The target is sporulation protein YabP from Eubacteriales, possibly just one domain of it: MKNEEYRRMDLAPHNVILENREHLSVSGVSEVISFDENQVSLVTSMGILTVGGQQLHVEKLNLEVGEIAIAGQIEAMVYEEDQLRRRGFWSRLF

Our starting minibinder is: SEERRRVVMGAYDELVRAFQEEVRRVKARGGRHMPEFLRELLRIFARVLQRFLNAVEAGESIEAILRLKDELKEEFRRLAEELREEYRRLDQ

In silico complex, binder last:
Amino acid sequence: MKNEEYRRMDLAPHNVILENREHLSVSGVSEVISFDENQVSLVTSMGILTVGGQQLHVEKLNLEVGEIAIAGQIEAMVYEEDQLRRRGFWSRLF
Amino acid sequence: SEERRRVVMGAYDELVRAFQEEVRRVKARGGRHMPEFLRELLRIFARVLQRFLNAVEAGESIEAILRLKDELKEEFRRLAEELREEYRRLDQ
């Protein structure tokens, strides 16, 4: 499924809505890969999103739809490329 | 209500602490499959948390939330133990 994100036009888009730096809603989430009160890392259709902050907690989680709501003091959001996906691109250069 | 909110946050904290305890055990154990073990443990916890949060959103009573919290803690600990045994066999 994973490099097919651009071919599946009916997939839920990745959206991020941050309100007052206290409430964060994220869609297009396929997996939660780390979680504690200072950091949440998510696999999304647009890469790995790491959310940093204080007193972070999950208010809503629906993995069937790919949605998560996080509350707390949000300080940072950083995107990184999915390493497995990037390795796939390089492997195609046989 | 304010009382309900406090109860929900307390129950949430208890679930997270149970998860963190299991994470500490996995890290202390180590092993060649530790990254995979941590990922599986988190997948299990995400399901547990989803069930808890669904009940909160559905407007379940304080009593029901507390009962569910205790049931989920026990279920998570049981599943974590099963996963630990699986990874013990894989690391042999």

Nothing here rests on binding measurements; every structure and every effect is a prediction.

The first candidate makes two replacements in the binder, Q20H in helix 1 and M34E in helix 2. Neither Gln20 nor Met34 keeps up any contact with the target. Together, the changes greatly increase the binder's predicted affinity. His20 hydrogen-bonds to the backbone of the target's Phe35 and rests against Asp36, while Glu34 stays out of contact. That makes histidine the more visible explanation, but we can't divide the credit. We keep both, and this becomes the reference, our best design so far.

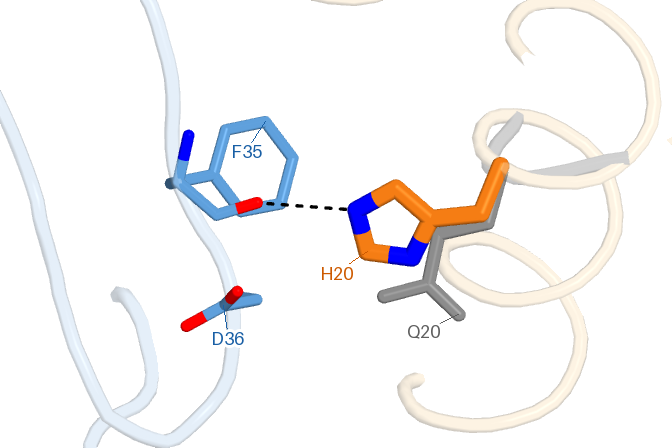
Q20H beside target Phe35 and Asp36, with the old binder laid onto the new pose, the old side chain gray, the new one orange and target residues blue. Throughout, dashed lines are the polar contacts of just the one model drawn; only those that persist from model to model count as bonds in the text.

Next comes F19Y, in helix 1, where the phenylalanine touches Phe94 at the very end of the target. Relative to the reference, F19Y is predicted to bind better. Tyr19 lies against the target's Phe35 instead, and the binder's Leu42 picks up Ser34, though His20 gives up its backbone hydrogen bond. Perhaps the ring is better employed on an ordered strand than on the target's tail. F19Y joins the reference.

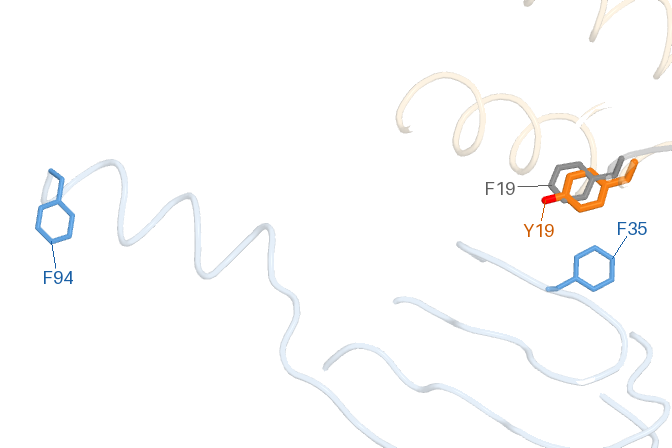
F19Y, with target Phe35 and Phe94.

In helix 2, the binder's Phe45 only grazes the target's Phe35, and this candidate tries F45L. The computed effect on binding, judged against the reference, is a reduction. Leu45 does settle against Phe35, but the binder's Leu49 loses hold of target Val58. A gain at the replaced residue may thus be paid for one helical turn away. Phe45 stays.

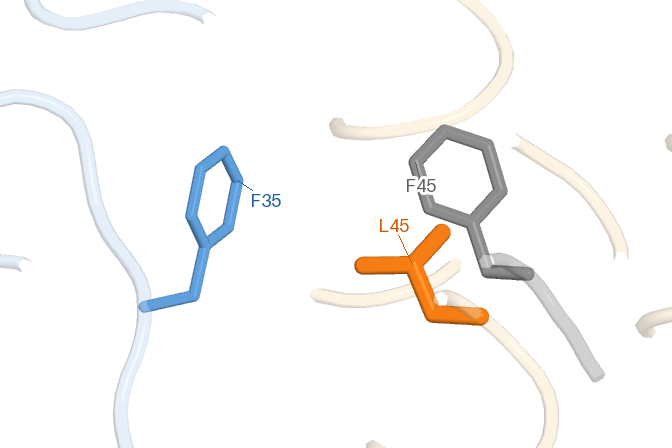
F45L, with target Phe35.

Further along helix 2, Leu53 lies over the target's Val58, Glu59 and Lys60. The replacement is L53F. After it, the modelled binder holds the target more loosely than the reference does. The ring reaches the same residues, and the binder's Glu57 now leans on Lys60. However, its Arg47 loses a salt bridge to target Glu64, and its Gln50 comes off Leu61. The extra bulk may be nudging the helix out of position, so we keep leucine.

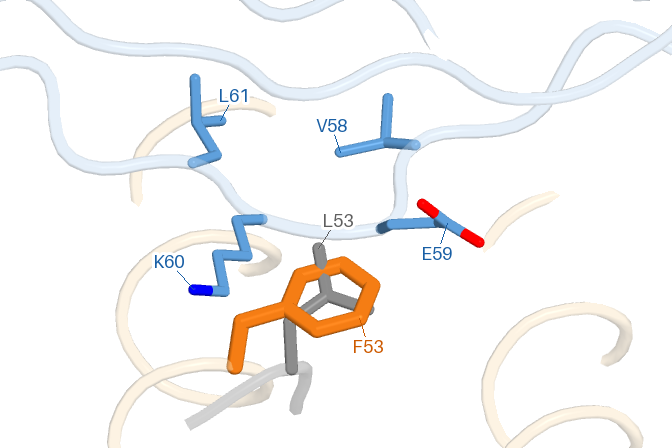
L53F, with target Val58, Glu59, Lys60 and Leu61.

Now take A46L, also in helix 2. The small alanine only just reaches the target's Leu61 and Leu63. Once leucine is introduced, the predicted interaction strengthens. Leu46 fits against Val32 and Leu61, hydrophobic residues from separate stretches of target strand. It probably fills room that a methyl group leaves empty, burying more nonpolar surface. We carry A46L into the reference.

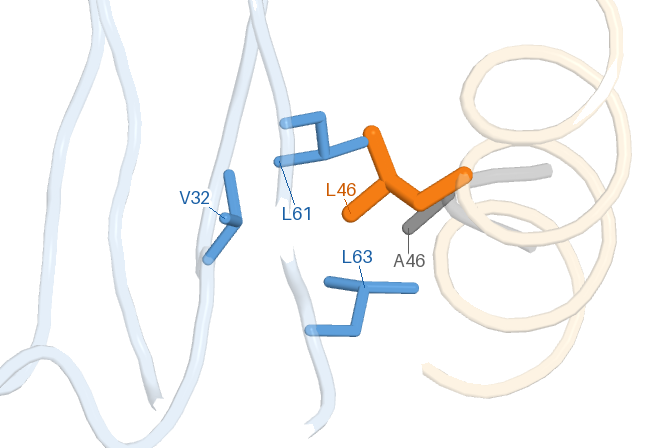
A46L, with target Val32, Leu61 and Leu63.

The next candidate combines Y12R and Q50D. In helix 1, Tyr12 sits against the target's His57 and Val58 and hydrogen-bonds to the Val58 backbone. In helix 2, Gln50 touches Leu61 and Leu63, with hydrogen bonds to the Leu63 backbone and to Glu64. With both replacements in place, predicted binding falls sharply. No reliable bound arrangement emerges, so we have no new contacts to read. Arginine gives up the aromatic ring, and aspartate would bring a shorter, negative side chain near Glu64. Either could be responsible, and neither is kept.

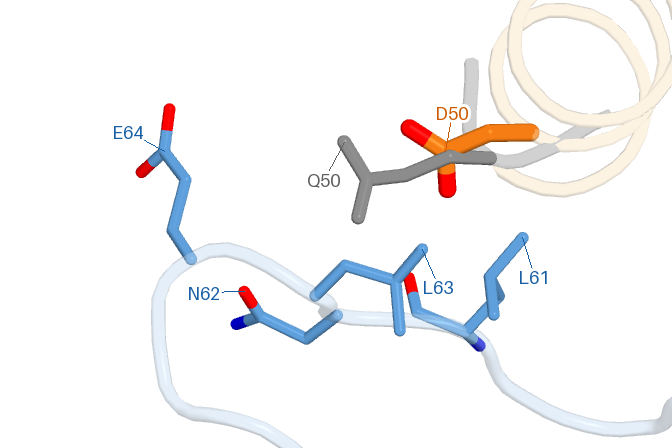
Q50D, with target Leu61, Asn62, Leu63 and Glu64.

We turn to E57Q in helix 2. The binder's Glu57 forms a salt bridge with target Lys60 in the starting design, but in the reference it merely brushes that lysine. This change leaves the predicted affinity essentially unaltered. Gln57 lies against Lys60 without carrying a charge, which suggests that the charge pairing adds little here. The reference stands.

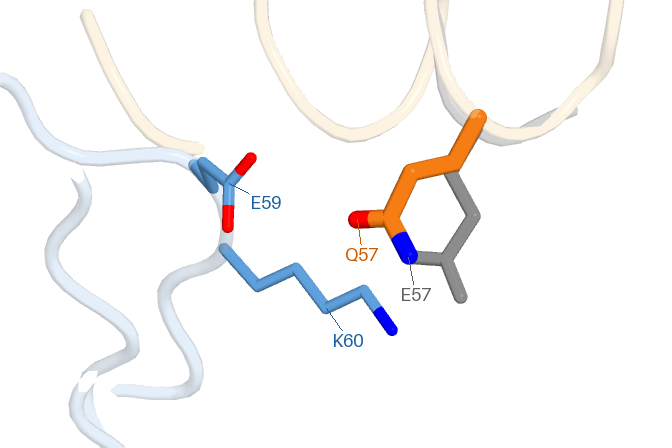
E57Q, with target Glu59 and Lys60.

Back in helix 1, Y12Q replaces the tyrosine that covers target His57 and Val58 and bonds to the latter's backbone. Compared with the reference, this candidate is expected to bind far worse. Gln12 still makes the backbone hydrogen bond, but the close fit against both residues is gone. The hydrogen bond alone is apparently not enough, and we keep tyrosine.

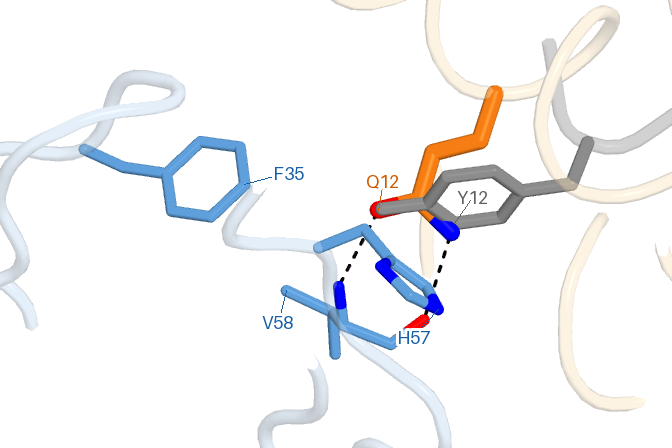
Y12Q, with target Phe35, His57 and Val58.

Y12L puts a purely hydrophobic side chain in place of that same tyrosine, with its ring on His57 and Val58 and its backbone hydrogen bond. The predicted effect is a large reduction in binding. Leu12 touches His57, but it neither reaches Val58 nor has a group to hydrogen-bond with. Taken with glutamine, this suggests that the site favors what tyrosine offers in a single residue, a broad ring with a polar tip. Tyr12 remains.

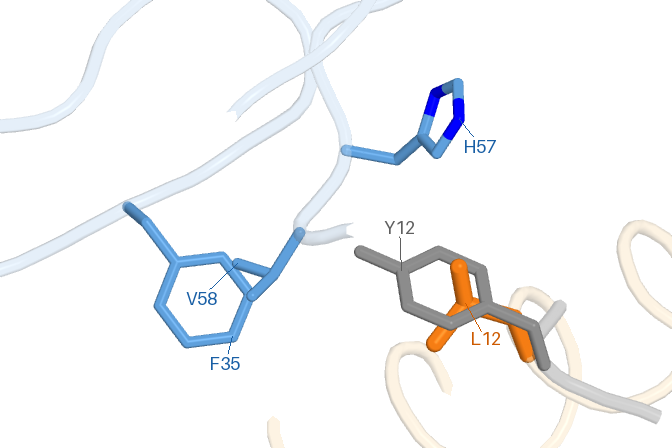
Y12L, with target Phe35, His57 and Val58.

Here is a pair in helix 2, F45Y and R47K. In the reference, Phe45 has only glancing contact with target Phe35, and Arg47 with target Leu63. After these replacements, the binder's predicted hold is much looser than that of the reference. Lys47 skims Leu63 just as arginine does, while Tyr45 has no lasting target contact. Elsewhere, the binder's Val16 comes away from Phe35 and its Leu42 from Ser34. The fit along that strand seems disturbed, though this candidate alone can't tell us by which replacement. We drop both.

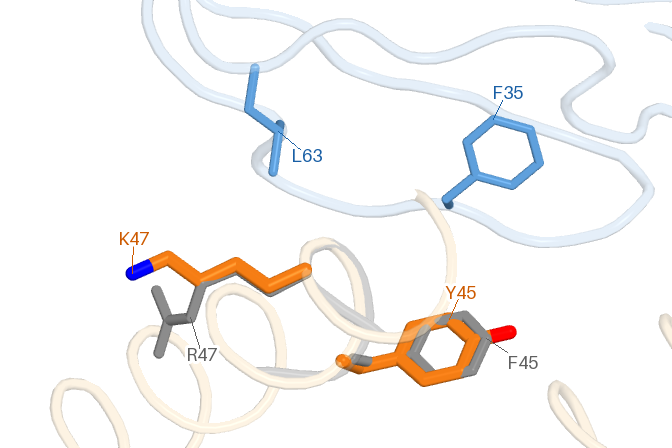
R47K and F45Y, with target Phe35 and Leu63.

F45M swaps the ring that grazes target Phe35 for a flexible, nonpolar chain. Once it is introduced, the modelled interaction persists about as before. Met45 makes no consistent target contact, the binder's Arg43 loses a salt bridge to Glu31, and its Leu49 leaves Val58. Notice that the Leu49 contact also disappears with F45L, so that loss by itself can't explain why leucine fares worse. We stay with phenylalanine.

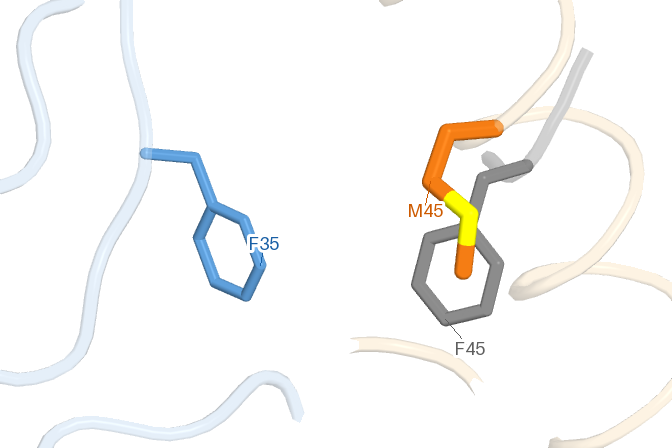
F45M, with target Phe35.

Now F45Y comes alone, adding a hydroxyl to the ring at the fringe of target Phe35. With it in place, computed binding drops steeply. Again Tyr45 finds no stable contact, and again the binder's Val16 loses Phe35. This replacement is therefore enough for a large loss without R47K. Since methionine is tolerated with no target contact, the likelier trouble is a hydroxyl in a snug, nonpolar spot, perhaps upsetting how the binder's helices sit together. It is not kept.

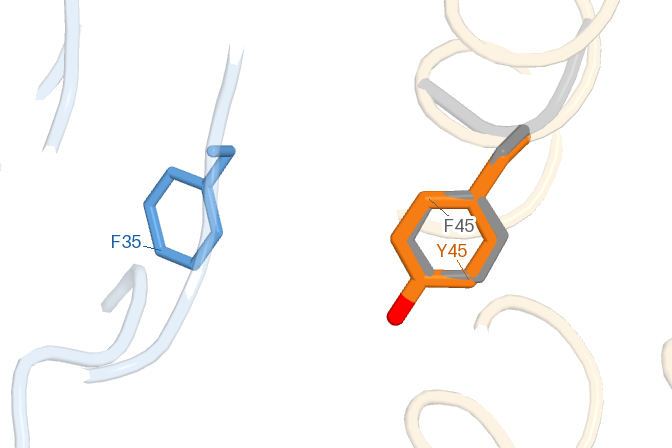
F45Y, with target Phe35.

In helix 1, His20 rests on the target's Asp36, and the replacement is H20Y. The change makes no real difference to the binder's predicted affinity. Tyr20 rests on Asp36 too. Either ring seems able to cover this spot, so nothing unique to histidine appears necessary. The reference keeps His20.

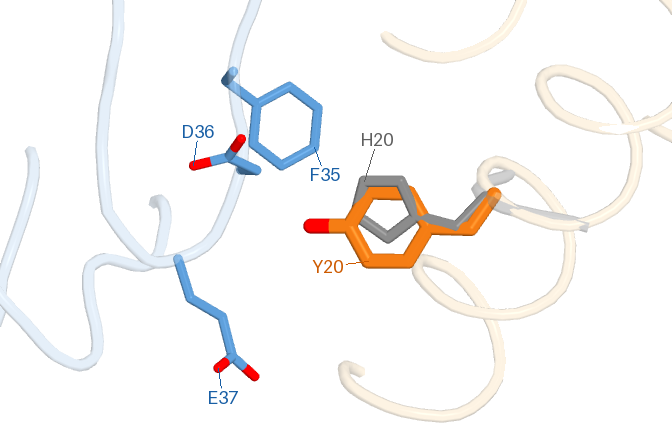
H20Y, with target Phe35, Asp36 and Glu37.

E57N shortens and neutralizes the helix 2 glutamate that brushes target Lys60. Relative to the reference, it is predicted to bind about the same. Asn57 forms a hydrogen bond to the backbone of Glu59. At the edge of an interface, such a bond may do little more than replace one made with water. Glu57 stays.

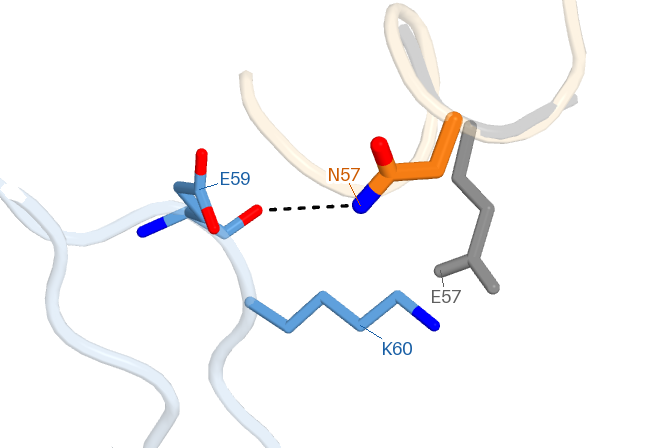
E57N, with target Glu59 and Lys60.

Consider L42R, where the helix 2 leucine lies along the target's Val32, Ile33 and Ser34. Against the reference, the predicted effect on binding is neutral. Arg42 forms a salt bridge with Glu31, hydrogen-bonds to the backbone of Val32 and Ile33, and leans on Ile33. The binder's Tyr19, Phe45 and Leu46 all gain contact with Phe35, while its Arg43 loses the bridge to Glu31. One arginine may simply be taking over from another, with the new polar bonds offset by the cost of shedding water. We retain Leu42.

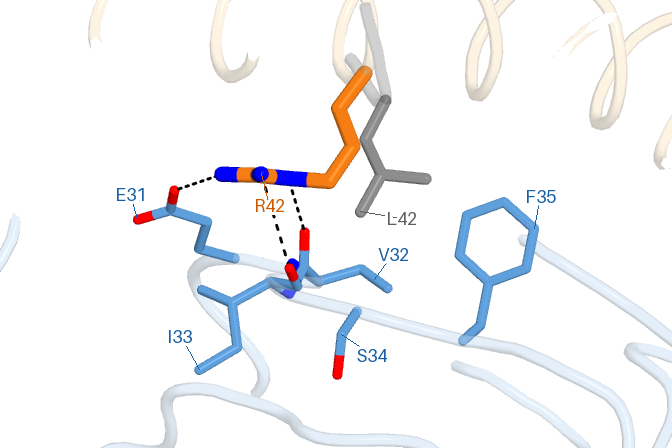
L42R, with target Glu31, Val32, Ile33, Ser34 and Phe35.

Another helix 2 candidate pairs R39V with N54A. Arg39 forms a salt bridge with the target's Glu31, and Asn54 makes only slight contact with Leu61. After the two replacements, the binder is predicted to grip more loosely than the reference. Val39 hardly reaches Glu31 and Ala54 has no regular contact, although the binder's Phe45 and Glu57 close up on Phe35 and Lys60, respectively. The missing salt bridge is a plausible cause, but we can't rule out N54A. Neither goes forward.

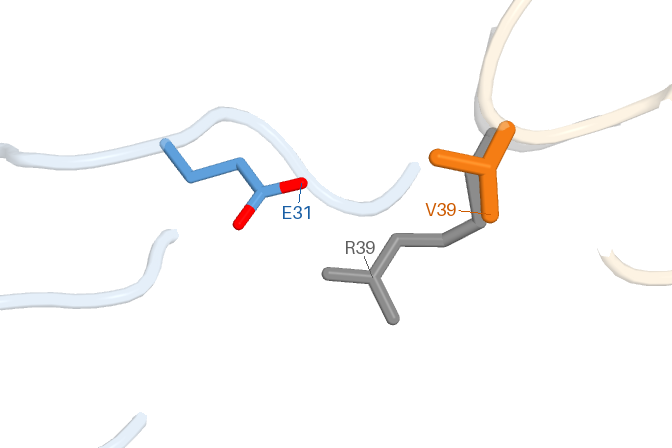
R39V, with target Glu31.

We also have Y12S with L46I. Tyr12 in helix 1 supplies its ring contacts with target His57 and Val58 and its backbone hydrogen bond, while Leu46 in helix 2 meets Val32 and Leu61. Once both are replaced, the predicted interaction weakens greatly. Ser12 holds no contact with the target, Ile46 keeps leucine's partners, and the binder's Gln50 no longer lies against Leu63. Given the other results at position 12, serine is the likelier cause, though isoleucine is never tested alone. Both are set aside.

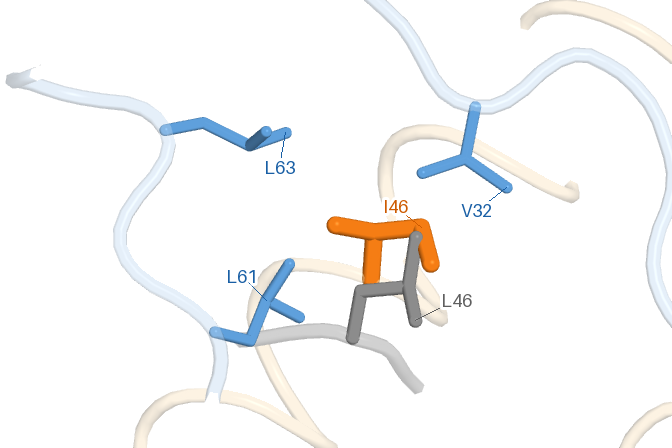
L46I, with target Val32, Leu61 and Leu63.

The best design overall, then, carries Q20H, M34E, F19Y and A46L. It is predicted to bind far better than the start, through a confidently modelled interface: SEERRRVVMGAYDELVRAYHEEVRRVKARGGRHEPEFLRELLRIFLRVLQRFLNAVEAGESIEAILRLKDELKEEFRRLAEELREEYRRLDQ

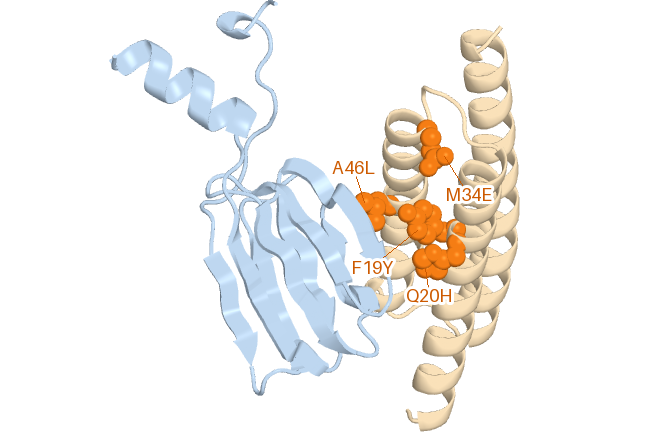
The final complex, with the target pale blue, the binder pale orange and side chains that differ from the start as orange spheres.

So what does YabP want from a binder? The predictions favor two helices covering its strand residues from Glu31 to Asp36 and from His57 to Leu61, and reaching the loop at Leu63 and Glu64. On helix 1, they favor tyrosine at position 12 most clearly, for its ring and backbone hydrogen bond together. The binder's Met9 and Val16 flank it, on target His57 and Phe35. Position 19 prefers tyrosine to phenylalanine, although its contact with Phe35 comes and goes, and position 20 accepts histidine or tyrosine against Asp36.

On helix 2, the predictions favor leucine at 46 to meet target Val32 and Leu61, and leucine at 53 over Val58 to Lys60, with Leu49 also on Val58. The best design keeps Gln50 hydrogen-bonded to the loop and Arg39 and Arg43 paired with Glu31, though none of these is tested alone. There is latitude at 42, for leucine or arginine, at 45, for phenylalanine or methionine, and at 57, for glutamate, glutamine or asparagine.

The predictions argue against giving up Tyr12, putting tyrosine or leucine at 45, and enlarging Leu53 to phenylalanine. They also favor judging each replacement by the whole interface, because a new contact at one position often brings no predicted gain in binding.